Q: The target is a DUF192 domain-containing protein from Candidatus Atribacteria bacterium RBG_16_35_8: MNLIEKTSKELIAAEVIEANTFFDKLFGLITRRRLRDREGFLIENCNGIHTFWMRYSIDVVFLDKKNQVLAIYYGIKPFRATPFIKNAFFVLEFNSGTIEKTSLMPGDLISFES

The starting binder is an antibody Fv: VH: QVQLQESGPGLVKPSETLSLTCTVSGFSLDNQVIHWVRQAPGKGLEWLGVILSSGQAYYNTPFTSRLTISVDTSKNQFSLKLSSVTAADTAVYYCAREYDRVFDHWGQGTLVTVSS VL: EIVLTQSPDFQSVTPKEKVTITCRASQSVRTNLHWYQQKPDQSPKLLIKHATTLHSGIPSRFSGSGSGTDFTLTINSLEAEDAATYYCQQRRYGTITFGQGTKLEIK

Co-folded model of the target and the binder:
């Protein structure tokens, strides 16, 4: 499943790994292998994240229900938390530096395409 | 038809707060992305920041301590406040709509002069 | 921060001539480079989007080219109403910057 910016067709990630369990949503990436450079980690029904006990920095993108980018956090270090983002419904997590290589900005629309 | 109109006082005293409004019409506010850009007399364009209709705003780095951008969706209005102004803040202020990652519609601009 | 440097800063031109304006980015912006026209006492107007795509309603004498760091705006057969200041603008890495502008005047 590709993650694409809808209007420009820019590829943001080549693979999206979904948080499918209560446990995945609670712990995020803490208990998982490190993402590959083309992977994103998707958490639904989420408007804030923490990096407690993580071992590396991540980039974080918040989306609303319509897949509009609401906020981007670059290189969040371990043992940090974001504020709660009003209207956020999805969170995407990436290896630090991933989003900086894209043209993604708040206001952009995201598409999940196979 | 999309239209944007800036309004506010033309003269502001140094150290006070500059306050402007951008009224948008001709399109639903859902998923609107509105930018503020200014231009000092005889100078180039300077990006100030962006706001989404959801209320999230992002500011150009030099302005993060002085600039507030907000939205009132019930009035189709976006507002800009720039605190602690100096003569360097004298400029024409524009609001512009982003569509397809470009500024496809601009307001006519409003001149704000900072003078003691 | 990505700096956009336009060349020339100013050019006096004769009608019907071909005019070329360049924009150089300090880092690659891929095709996220856009061109605006601003006539005296007017707001900017979009000309070229995504480096090469002519915006709706813009005369075909305008064209854009380039990608990465080096971009060109071309006006074929300049008309008197093309006297204006031209800006390139980038939208990458979470920021927006403009070139310093290129002013065209008619001889």
């Amino acid at each position: 499943m590709n993650l694409i910016e809808k209007t420009s067709k820019e590829l943001i990630a080549a693979e999206v790994i979904e948080a499918n369990t209560f446990f995945d949503k609670l712990f995020g990436l803490i208990t998982r292998r490190r993402l590959r450079d083309r992977e994103g980690f998707l958490i639904e029904n989420c408007n804030g994240i923490h990096t407690f006990w993580m071992r590396y920095s991540i980039d974080v993108v918040f989306l609303d229900k319509k897949n509009q980018v609401l906020a981007i956090y670059y290189g969040i270090k371990p043992f940090r938390a974001t504020p709660f983002i009003k209207n956020a419904f999805f969170v995407l997590e990436f290896n630090s530096g991933t989003i900086e290589k894209t043209s993604l900005m708040p206001g952009d629309l995201i598409s999940f395409e196979s | 038809q999309v239209q944007l109109q800036e309004s506010g006082p033309g003269l502001v005293k140094p150290s006070e707060t500059l306050s402007l409004t951008c009224t948008v019409s001709g399109f639903s506010l859902d998923n609107q992305v509105i930018h503020w850009v200014r231009q000092a007399p005889g100078k180039g364009l300077e990006w100030l920041g962006v706001i989404l209709s959801s209320g999230q705003a992002y500011y150009n780095t030099p302005f993060t301590s002085r600039l507030t951008i907000s939205v009132d969706t019930s009035k189709n209005q976006f507002s800009l406040k720039l605190s602690s102004v100096t003569a360097a803040d004298t400029a024409v202020y524009y609001c512009a709509r982003e569509y397809d990652r470009v500024f496809d519609h601009w307001g006519q601009g409003t001149l704000v002069t900072v003078s003691s | 921060e990505i700096v956009l440097t336009q060349s020339p800063d100013f050019q006096s031109v004769t009608p019907k001539e071909k005019v070329t304006i360049t924009c150089r980015a300090s880092q690659s912006v891929r095709t996220n480079l856009h061109w605006y026209q601003q006539k005296p006492d007017q707001s900017p107007k979009l000309l070229i989007k995504h480096a090469t795509t002519l915006h709706s309603g813009i005369p075909s004498r305008f064209s854009g080219s380039g990608s990465g760091t080096d971009f060109t705006l071309t006006i074929n057969s300049l008309e008197a109403e093309d006297a204006a200041t031209y800006y390139c603008q980038q939208r990458r890495y979470g920021t927006i910057t403009f070139g310093q502008g290129t002013k065209l005047e008619i001889k």

Where do they meet?

A: The site centres on target residues Glu100 to Asp108, flanked by Glu5 to Glu10, Lys66 to Ala71, and Lys86. Binder residues are marked HC or LC for heavy or light chain and numbered sequentially along each; unmarked residues are the target's. All structures and binding changes here come from computation, not measurement.

Q: What does HC p.Ser54Trp/LC p.Arg30Trp do?

A: HC Ser54 grazes Leu70, Lys86 and Asn87, while LC Arg30 forms a salt bridge with Glu10 and a hydrogen bond to the Lys101 backbone. Predicted binding is greatly reduced, and the variant has no reliable pose. The lost charge pair or the added bulk could be responsible.

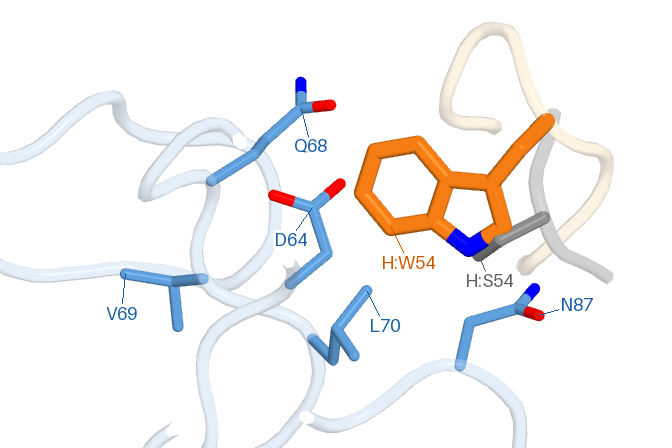
HC p.Ser54Trp near Leu70 and Asn87, with the old side chain gray, the new one orange and target residues blue. Each close-up shows one of several predicted models, with close polar atoms joined by dashes; the description keeps to bonds found in a majority of the models.

Q: And HC p.Val33Ser/LC p.Thr95Leu?

A: HC Val33 rests against Gly107, and LC Thr95 brushes Met105. The pair sharply reduces predicted binding. With no dependable model of the complex, neither swap can be singled out.

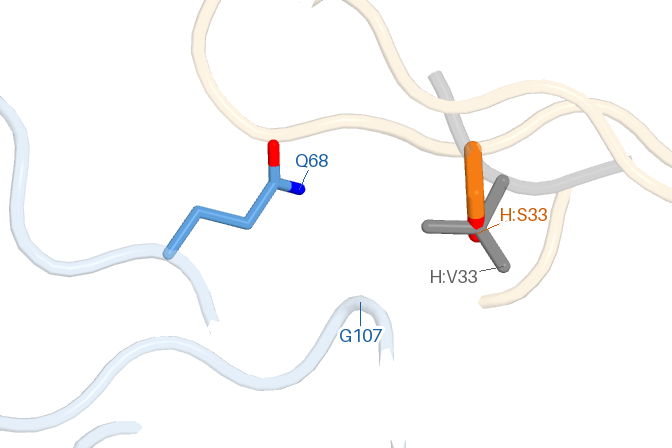
HC p.Val33Ser beside Gln68 and Gly107.

Q: What about HC p.Tyr58Lys?

A: The tyrosine hydrogen-bonds to the Leu70 backbone and lies against Ala71 and Pro106. Predicted binding is much reduced. The lysine's placement is uncertain, but in this setting it apparently fails to make up for the ring's contacts.

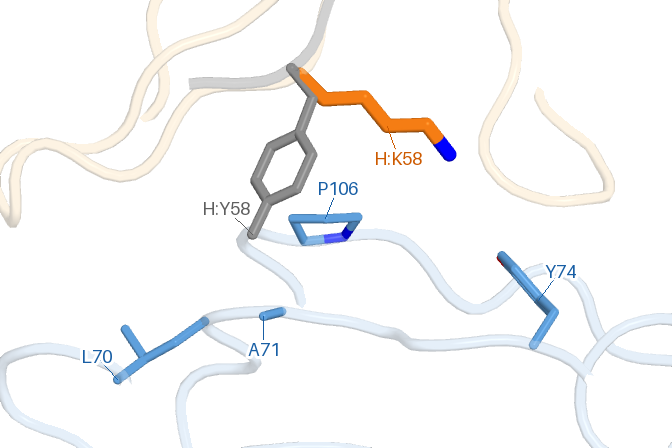
HC p.Tyr58Lys overlaid on the earlier pose, near Leu70, Ala71 and Pro106.

Q: How does LC p.Ile96Thr fare?

A: The isoleucine sits against Met105. Predicted binding is reduced, with no clear pose. A smaller, more polar side chain probably covers the greasy methionine less well.

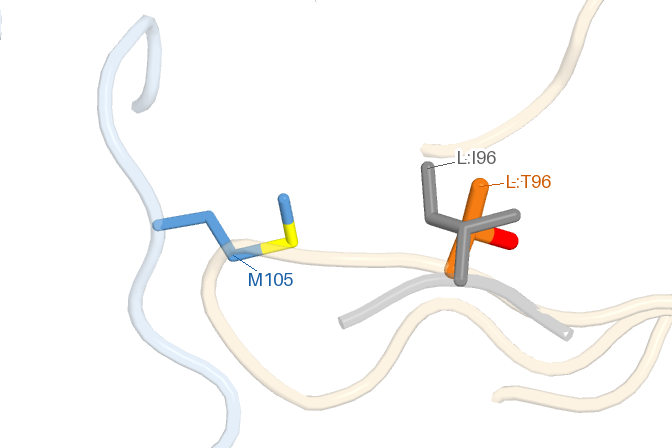
LC p.Ile96Thr overlaid on the earlier pose, beside Met105.

Q: What happens with HC p.Arg101Asn/LC p.Arg92Thr?

A: HC Arg101 forms salt bridges with Glu5, Glu10 and Asp108, and hydrogen-bonds to Ser8 and the Ser103 backbone. LC Arg92 bonds to the Lys101 backbone and touches Ser103. Together the swaps reduce predicted binding. No trustworthy pose emerges, though removing a positive charge from three acidic partners is a plausible cause.

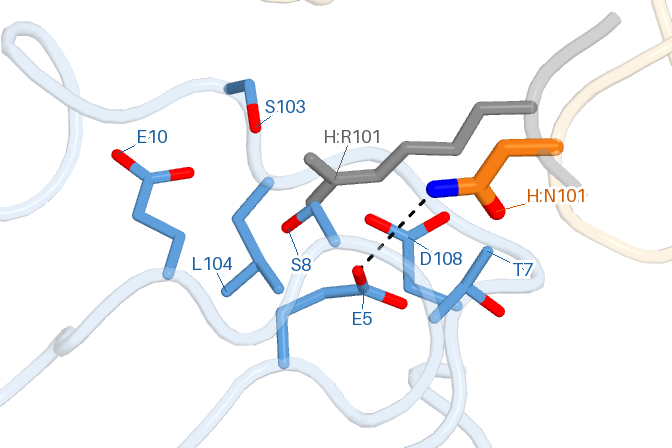
HC p.Arg101Asn among Glu5, Glu10, Ser103 and Asp108.

Q: And LC p.Arg92Lys alone?

A: This replaces the arginine contacting Lys101 and Ser103 but keeps its charge. Predicted binding is essentially unchanged, so the swap is not kept. The lysine only skims Lys101, Thr102 and Ser103, suggesting that the arginine's hydrogen bond is dispensable.

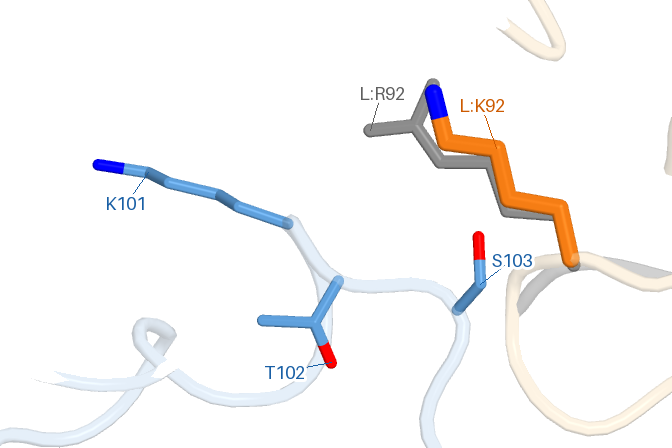
LC p.Arg92Lys beside Lys101, Thr102 and Ser103.

Q: What does HC p.Arg101Tyr do?

A: It removes the arginine bridging Glu5, Glu10 and Asp108. Predicted binding is severely reduced, leaving the start as the best design so far. The new contacts are uncertain, but a neutral ring presumably cannot satisfy this acidic cluster.

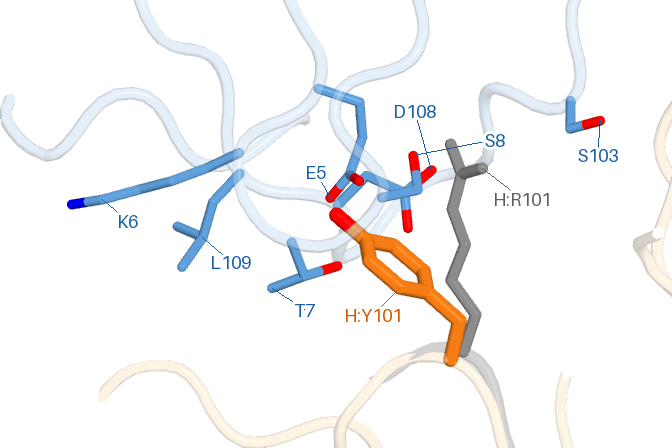
HC p.Arg101Tyr overlaid on the earlier pose, near Glu5, Ser103 and Asp108.

Q: How about HC p.Gln56Asn?

A: The glutamine hydrogen-bonds to the Lys86 backbone. Predicted binding is improved, and this variant becomes the best design so far. Asparagine makes the same bond with a side chain one carbon shorter, so it may fit more snugly or give up less flexibility.

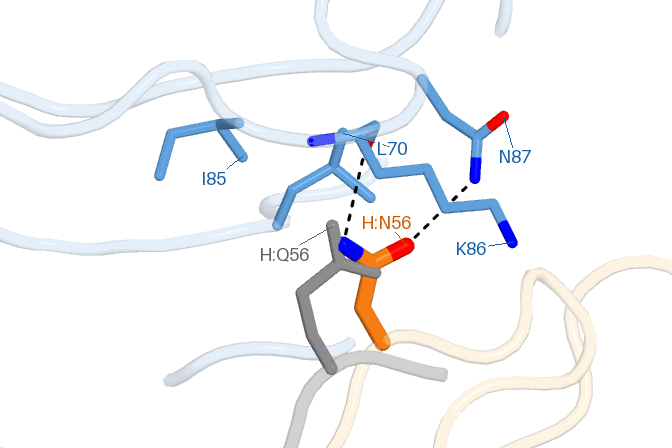
HC p.Gln56Asn near Leu70 and Lys86.

Q: From there, what does HC p.Asn56Asp do?

A: It exchanges the amide bonded to the Lys86 backbone for a similarly sized acid. Predicted binding is reduced, so asparagine stays. Aspartate merely grazes Leu70, Lys86 and Asn87, probably because it cannot donate a hydrogen bond to a backbone carbonyl.

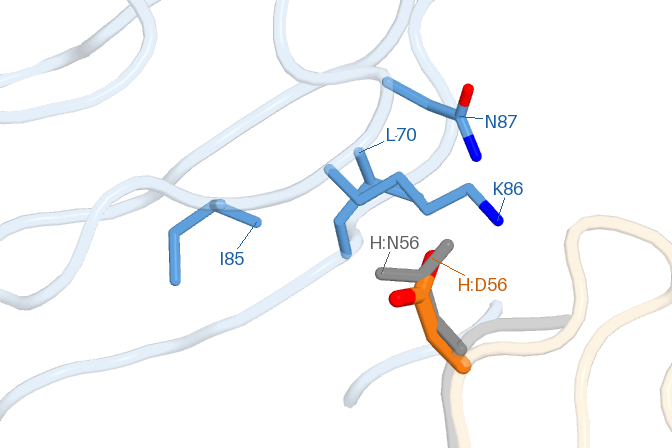
HC p.Asn56Asp near Leu70, Lys86 and Asn87.

Q: And HC p.Tyr58Lys on this background?

A: Here the tyrosine bonds to the Leu70 backbone and lies against Leu70, Ala71 and Pro106. This time predicted binding is improved, and the swap is carried forward. The lysine leans on Pro106. Elsewhere, HC Arg101 gains contact with Thr7 and another bond to Ser103 while losing its links to Ser8 and Glu10, and LC Asn32 loses its bond to Ser103.

These contacts do not clearly explain the gain. The two backgrounds differ only at HC position 56, so the neighbouring positions appear coupled: a swap's value can depend on what sits beside it.

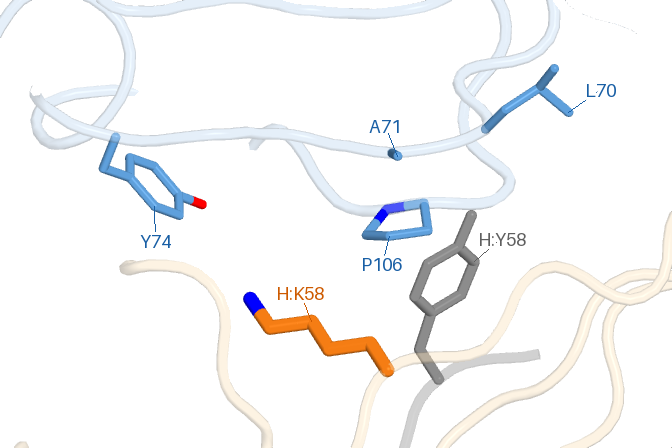
HC p.Tyr58Lys near Leu70, Tyr74 and Pro106.

Q: What about LC p.Ile96Tyr?

A: The isoleucine still contacts Met105. The swap reduces predicted binding. Tyrosine reaches Met105 too, so the difference may lie in how well each shape fits.

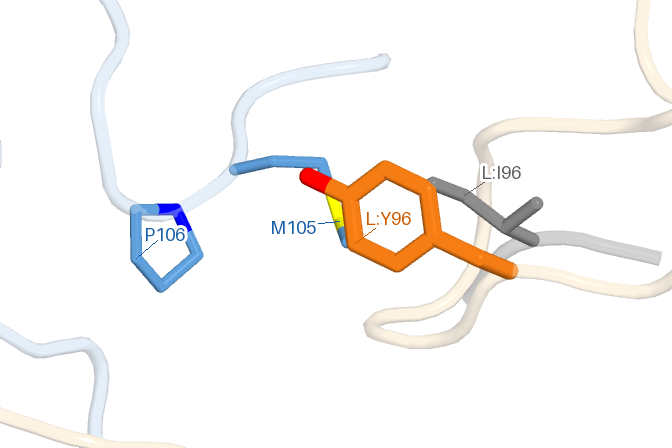
LC p.Ile96Tyr beside Met105 and Pro106.

Q: How does LC p.Arg92Glu/LC p.Gly94Val fare?

A: LC Arg92 bonds to the Lys101 backbone and touches Ser103, while LC Gly94 skims Tyr74, Leu104 and Met105. Predicted binding is strongly reduced. Glutamate keeps the Ser103 contact without the hydrogen bond, and valine presses on Tyr74. Reversing the charge or stiffening the loop might be the cause.

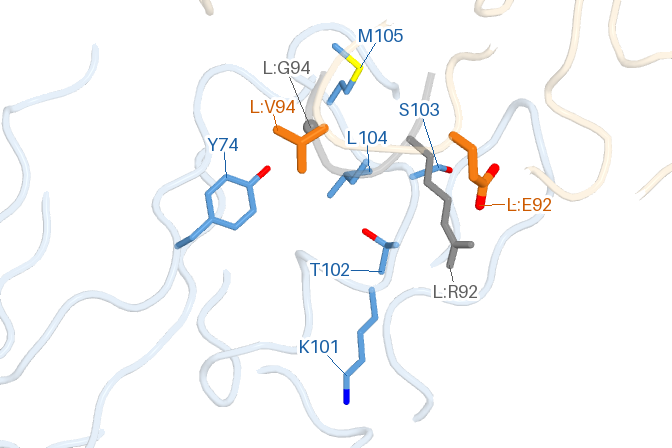
LC p.Arg92Glu/LC p.Gly94Val near Tyr74, Lys101 and Ser103.

Q: And HC p.Asn56Tyr?

A: The asparagine touches Leu70 and bonds to the Lys86 backbone. Predicted binding is reduced by a wide margin. Tyrosine instead bonds to the Ile72 backbone and covers Leu70, Ala71 and Pro106, while HC Lys58 loses its Pro106 contact. HC Asn31 gains contact with Gln68 and HC Arg101 a bond to Ser8, but the additions seemingly cannot offset losing Lys86 and displacing the neighbouring HC Lys58.

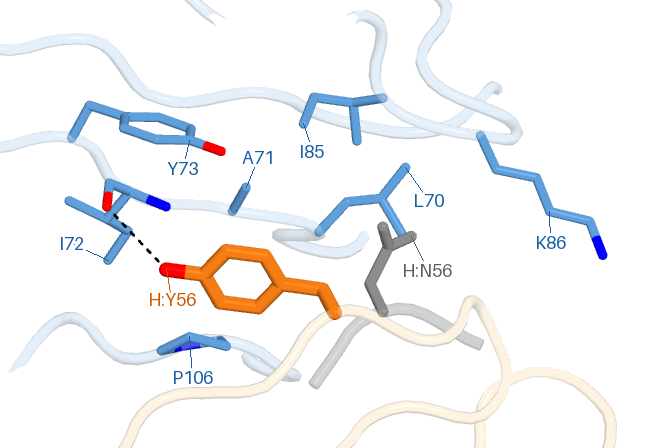
HC p.Asn56Tyr among Leu70, Ile72, Lys86 and Pro106.

Q: What happens with LC p.Arg92Met/LC p.Tyr93Gly?

A: LC Arg92 has its Lys101 and Ser103 contacts, and LC Tyr93 only brushes Glu100 and Thr102. The pair improves predicted binding, giving a new best design so far. Methionine lies along Thr102 and Ser103, glycine forms a backbone-to-backbone hydrogen bond with Thr102, and LC Arg30 regains its bond to the Lys101 backbone. The loop may settle closer to the target, though neither swap can take the credit alone.

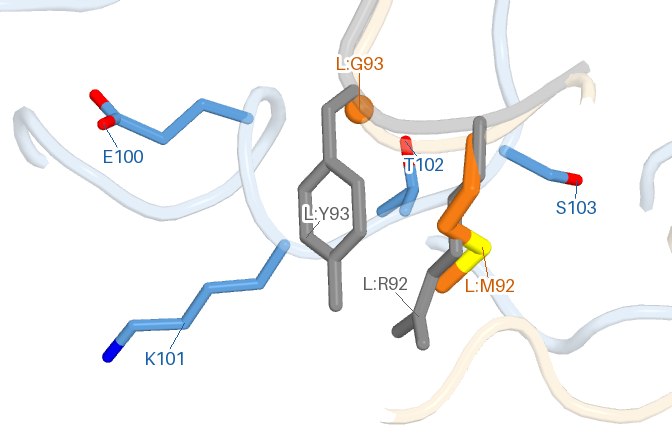
LC p.Arg92Met/LC p.Tyr93Gly along Glu100 to Ser103.

Q: What does HC p.Arg101Tyr/LC p.Arg30Trp do?

A: HC Arg101 now pairs with Glu5 and Asp108, touches Thr7 and bonds to Ser103; LC Arg30 holds Glu10 and the Lys101 backbone. Predicted binding is greatly reduced. No convincing pose remains, plausibly because neither aromatic residue can form a salt bridge.

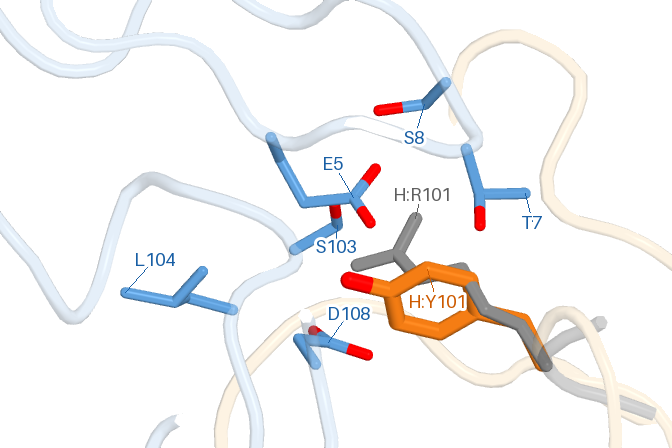
HC p.Arg101Tyr overlaid on the earlier pose, near Glu5, Thr7 and Asp108.

Q: And HC p.Asp100His/HC p.Arg101Tyr?

A: HC Asp100 lightly touches Thr7, beside HC Arg101 and its network with Glu5, Ser103 and Asp108. Again predicted binding is heavily reduced, and the pose is unresolved. Losing the arginine could be enough, judging by the earlier single swap; the histidine's effect is unknown.

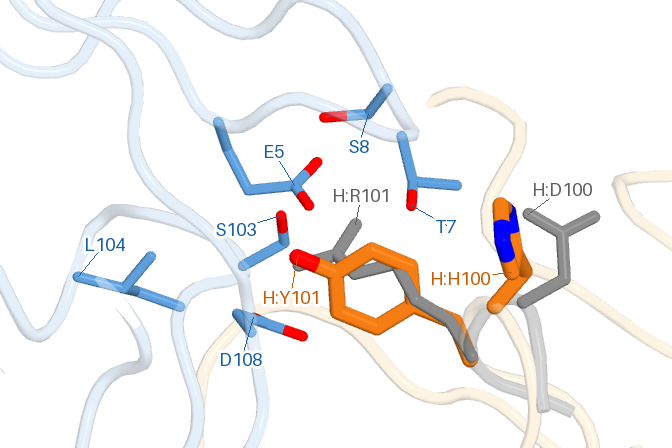
HC p.Asp100His/HC p.Arg101Tyr overlaid on the earlier pose, near Glu5, Thr7 and Asp108.

Q: How about HC p.Asn31Tyr?

A: The asparagine makes glancing contact with Asp64, Lys66 and Gln68. Predicted binding is about unchanged, and asparagine stays. Tyrosine lies against all three and hydrogen-bonds to Asp64, but the cost of stripping water from these polar residues may cancel the benefit.

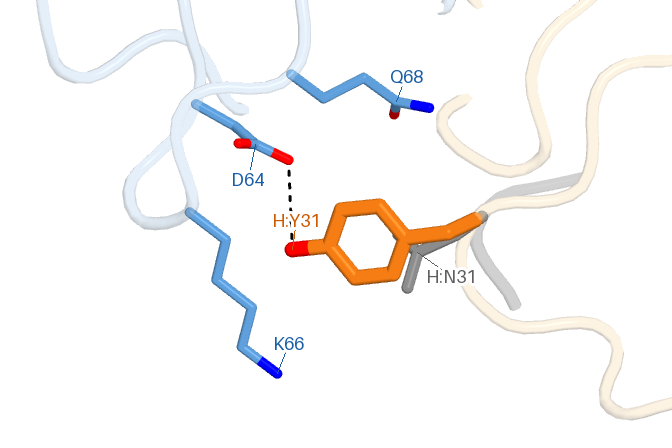
HC p.Asn31Tyr beside Asp64, Lys66 and Gln68.

Q: What about LC p.Gly94Glu?

A: The glycine sits just within reach of Tyr74, Leu104 and Met105. This swap sharply reduces predicted binding and leaves no reliable pose. A charged side chain may suit these largely nonpolar neighbours poorly, or the loop may need glycine's flexibility.

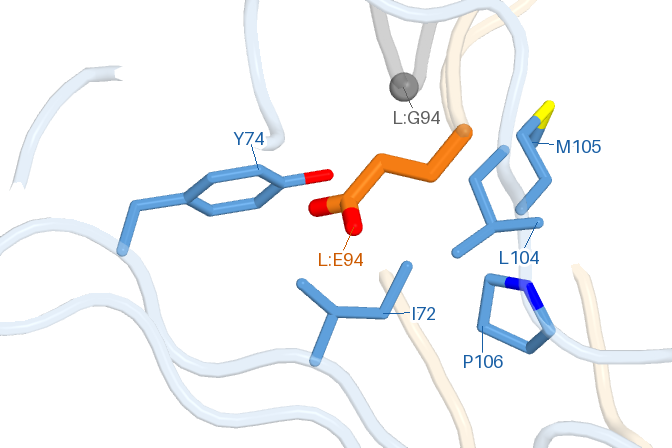
LC p.Gly94Glu overlaid on the earlier pose, near Tyr74, Leu104 and Met105.

Q: Which design ranks highest overall?

A: The one carrying HC p.Gln56Asn/HC p.Tyr58Lys/LC p.Arg92Met/LC p.Tyr93Gly: VH: QVQLQESGPGLVKPSETLSLTCTVSGFSLDNQVIHWVRQAPGKGLEWLGVILSSGNAKYNTPFTSRLTISVDTSKNQFSLKLSSVTAADTAVYYCAREYDRVFDHWGQGTLVTVSS VL: EIVLTQSPDFQSVTPKEKVTITCRASQSVRTNLHWYQQKPDQSPKLLIKHATTLHSGIPSRFSGSGSGTDFTLTINSLEAEDAATYYCQQRMGGTITFGQGTKLEIK

Its predicted binding is greatly improved over the start, and its interface is modelled with confidence.

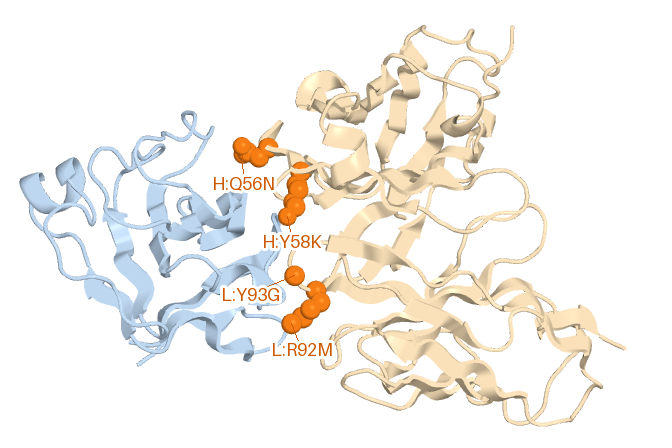
The whole final complex, with the target pale blue, the binder pale orange and side chains that differ from the start as orange spheres.

Q: What does this target want from a binder?

A: The predictions favor positive charge facing its acidic residues: HC Arg101 at Glu5 and Asp108, LC Arg30 at Glu10, and LC Arg91 at Asp108. The evidence is strongest for HC Arg101, since LC Arg30 changes only in pairs and LC Arg91 is never varied. Met105 is covered by HC Trp47, LC Arg91 and LC Ile96, where a medium-sized nonpolar side chain does better than threonine or tyrosine.

They also favor a close approach to the target's backbone. The short amide of HC Asn56 bonds to Lys86, and LC Gly93 bonds to Thr102 beside LC Met92, a position that need not be charged in that pairing. HC Leu52 covers Leu70, Pro106 and Gly107. HC Lys58 touches Pro106 and bonds to Tyr74, but helps only alongside HC Asn56.

The predictions argue against neutral replacements for HC Arg101, an acid or large ring at HC position 56, and glutamate, or possibly any side chain, in place of LC Gly94. Extra contacts from a larger residue are not enough by themselves to improve predicted binding.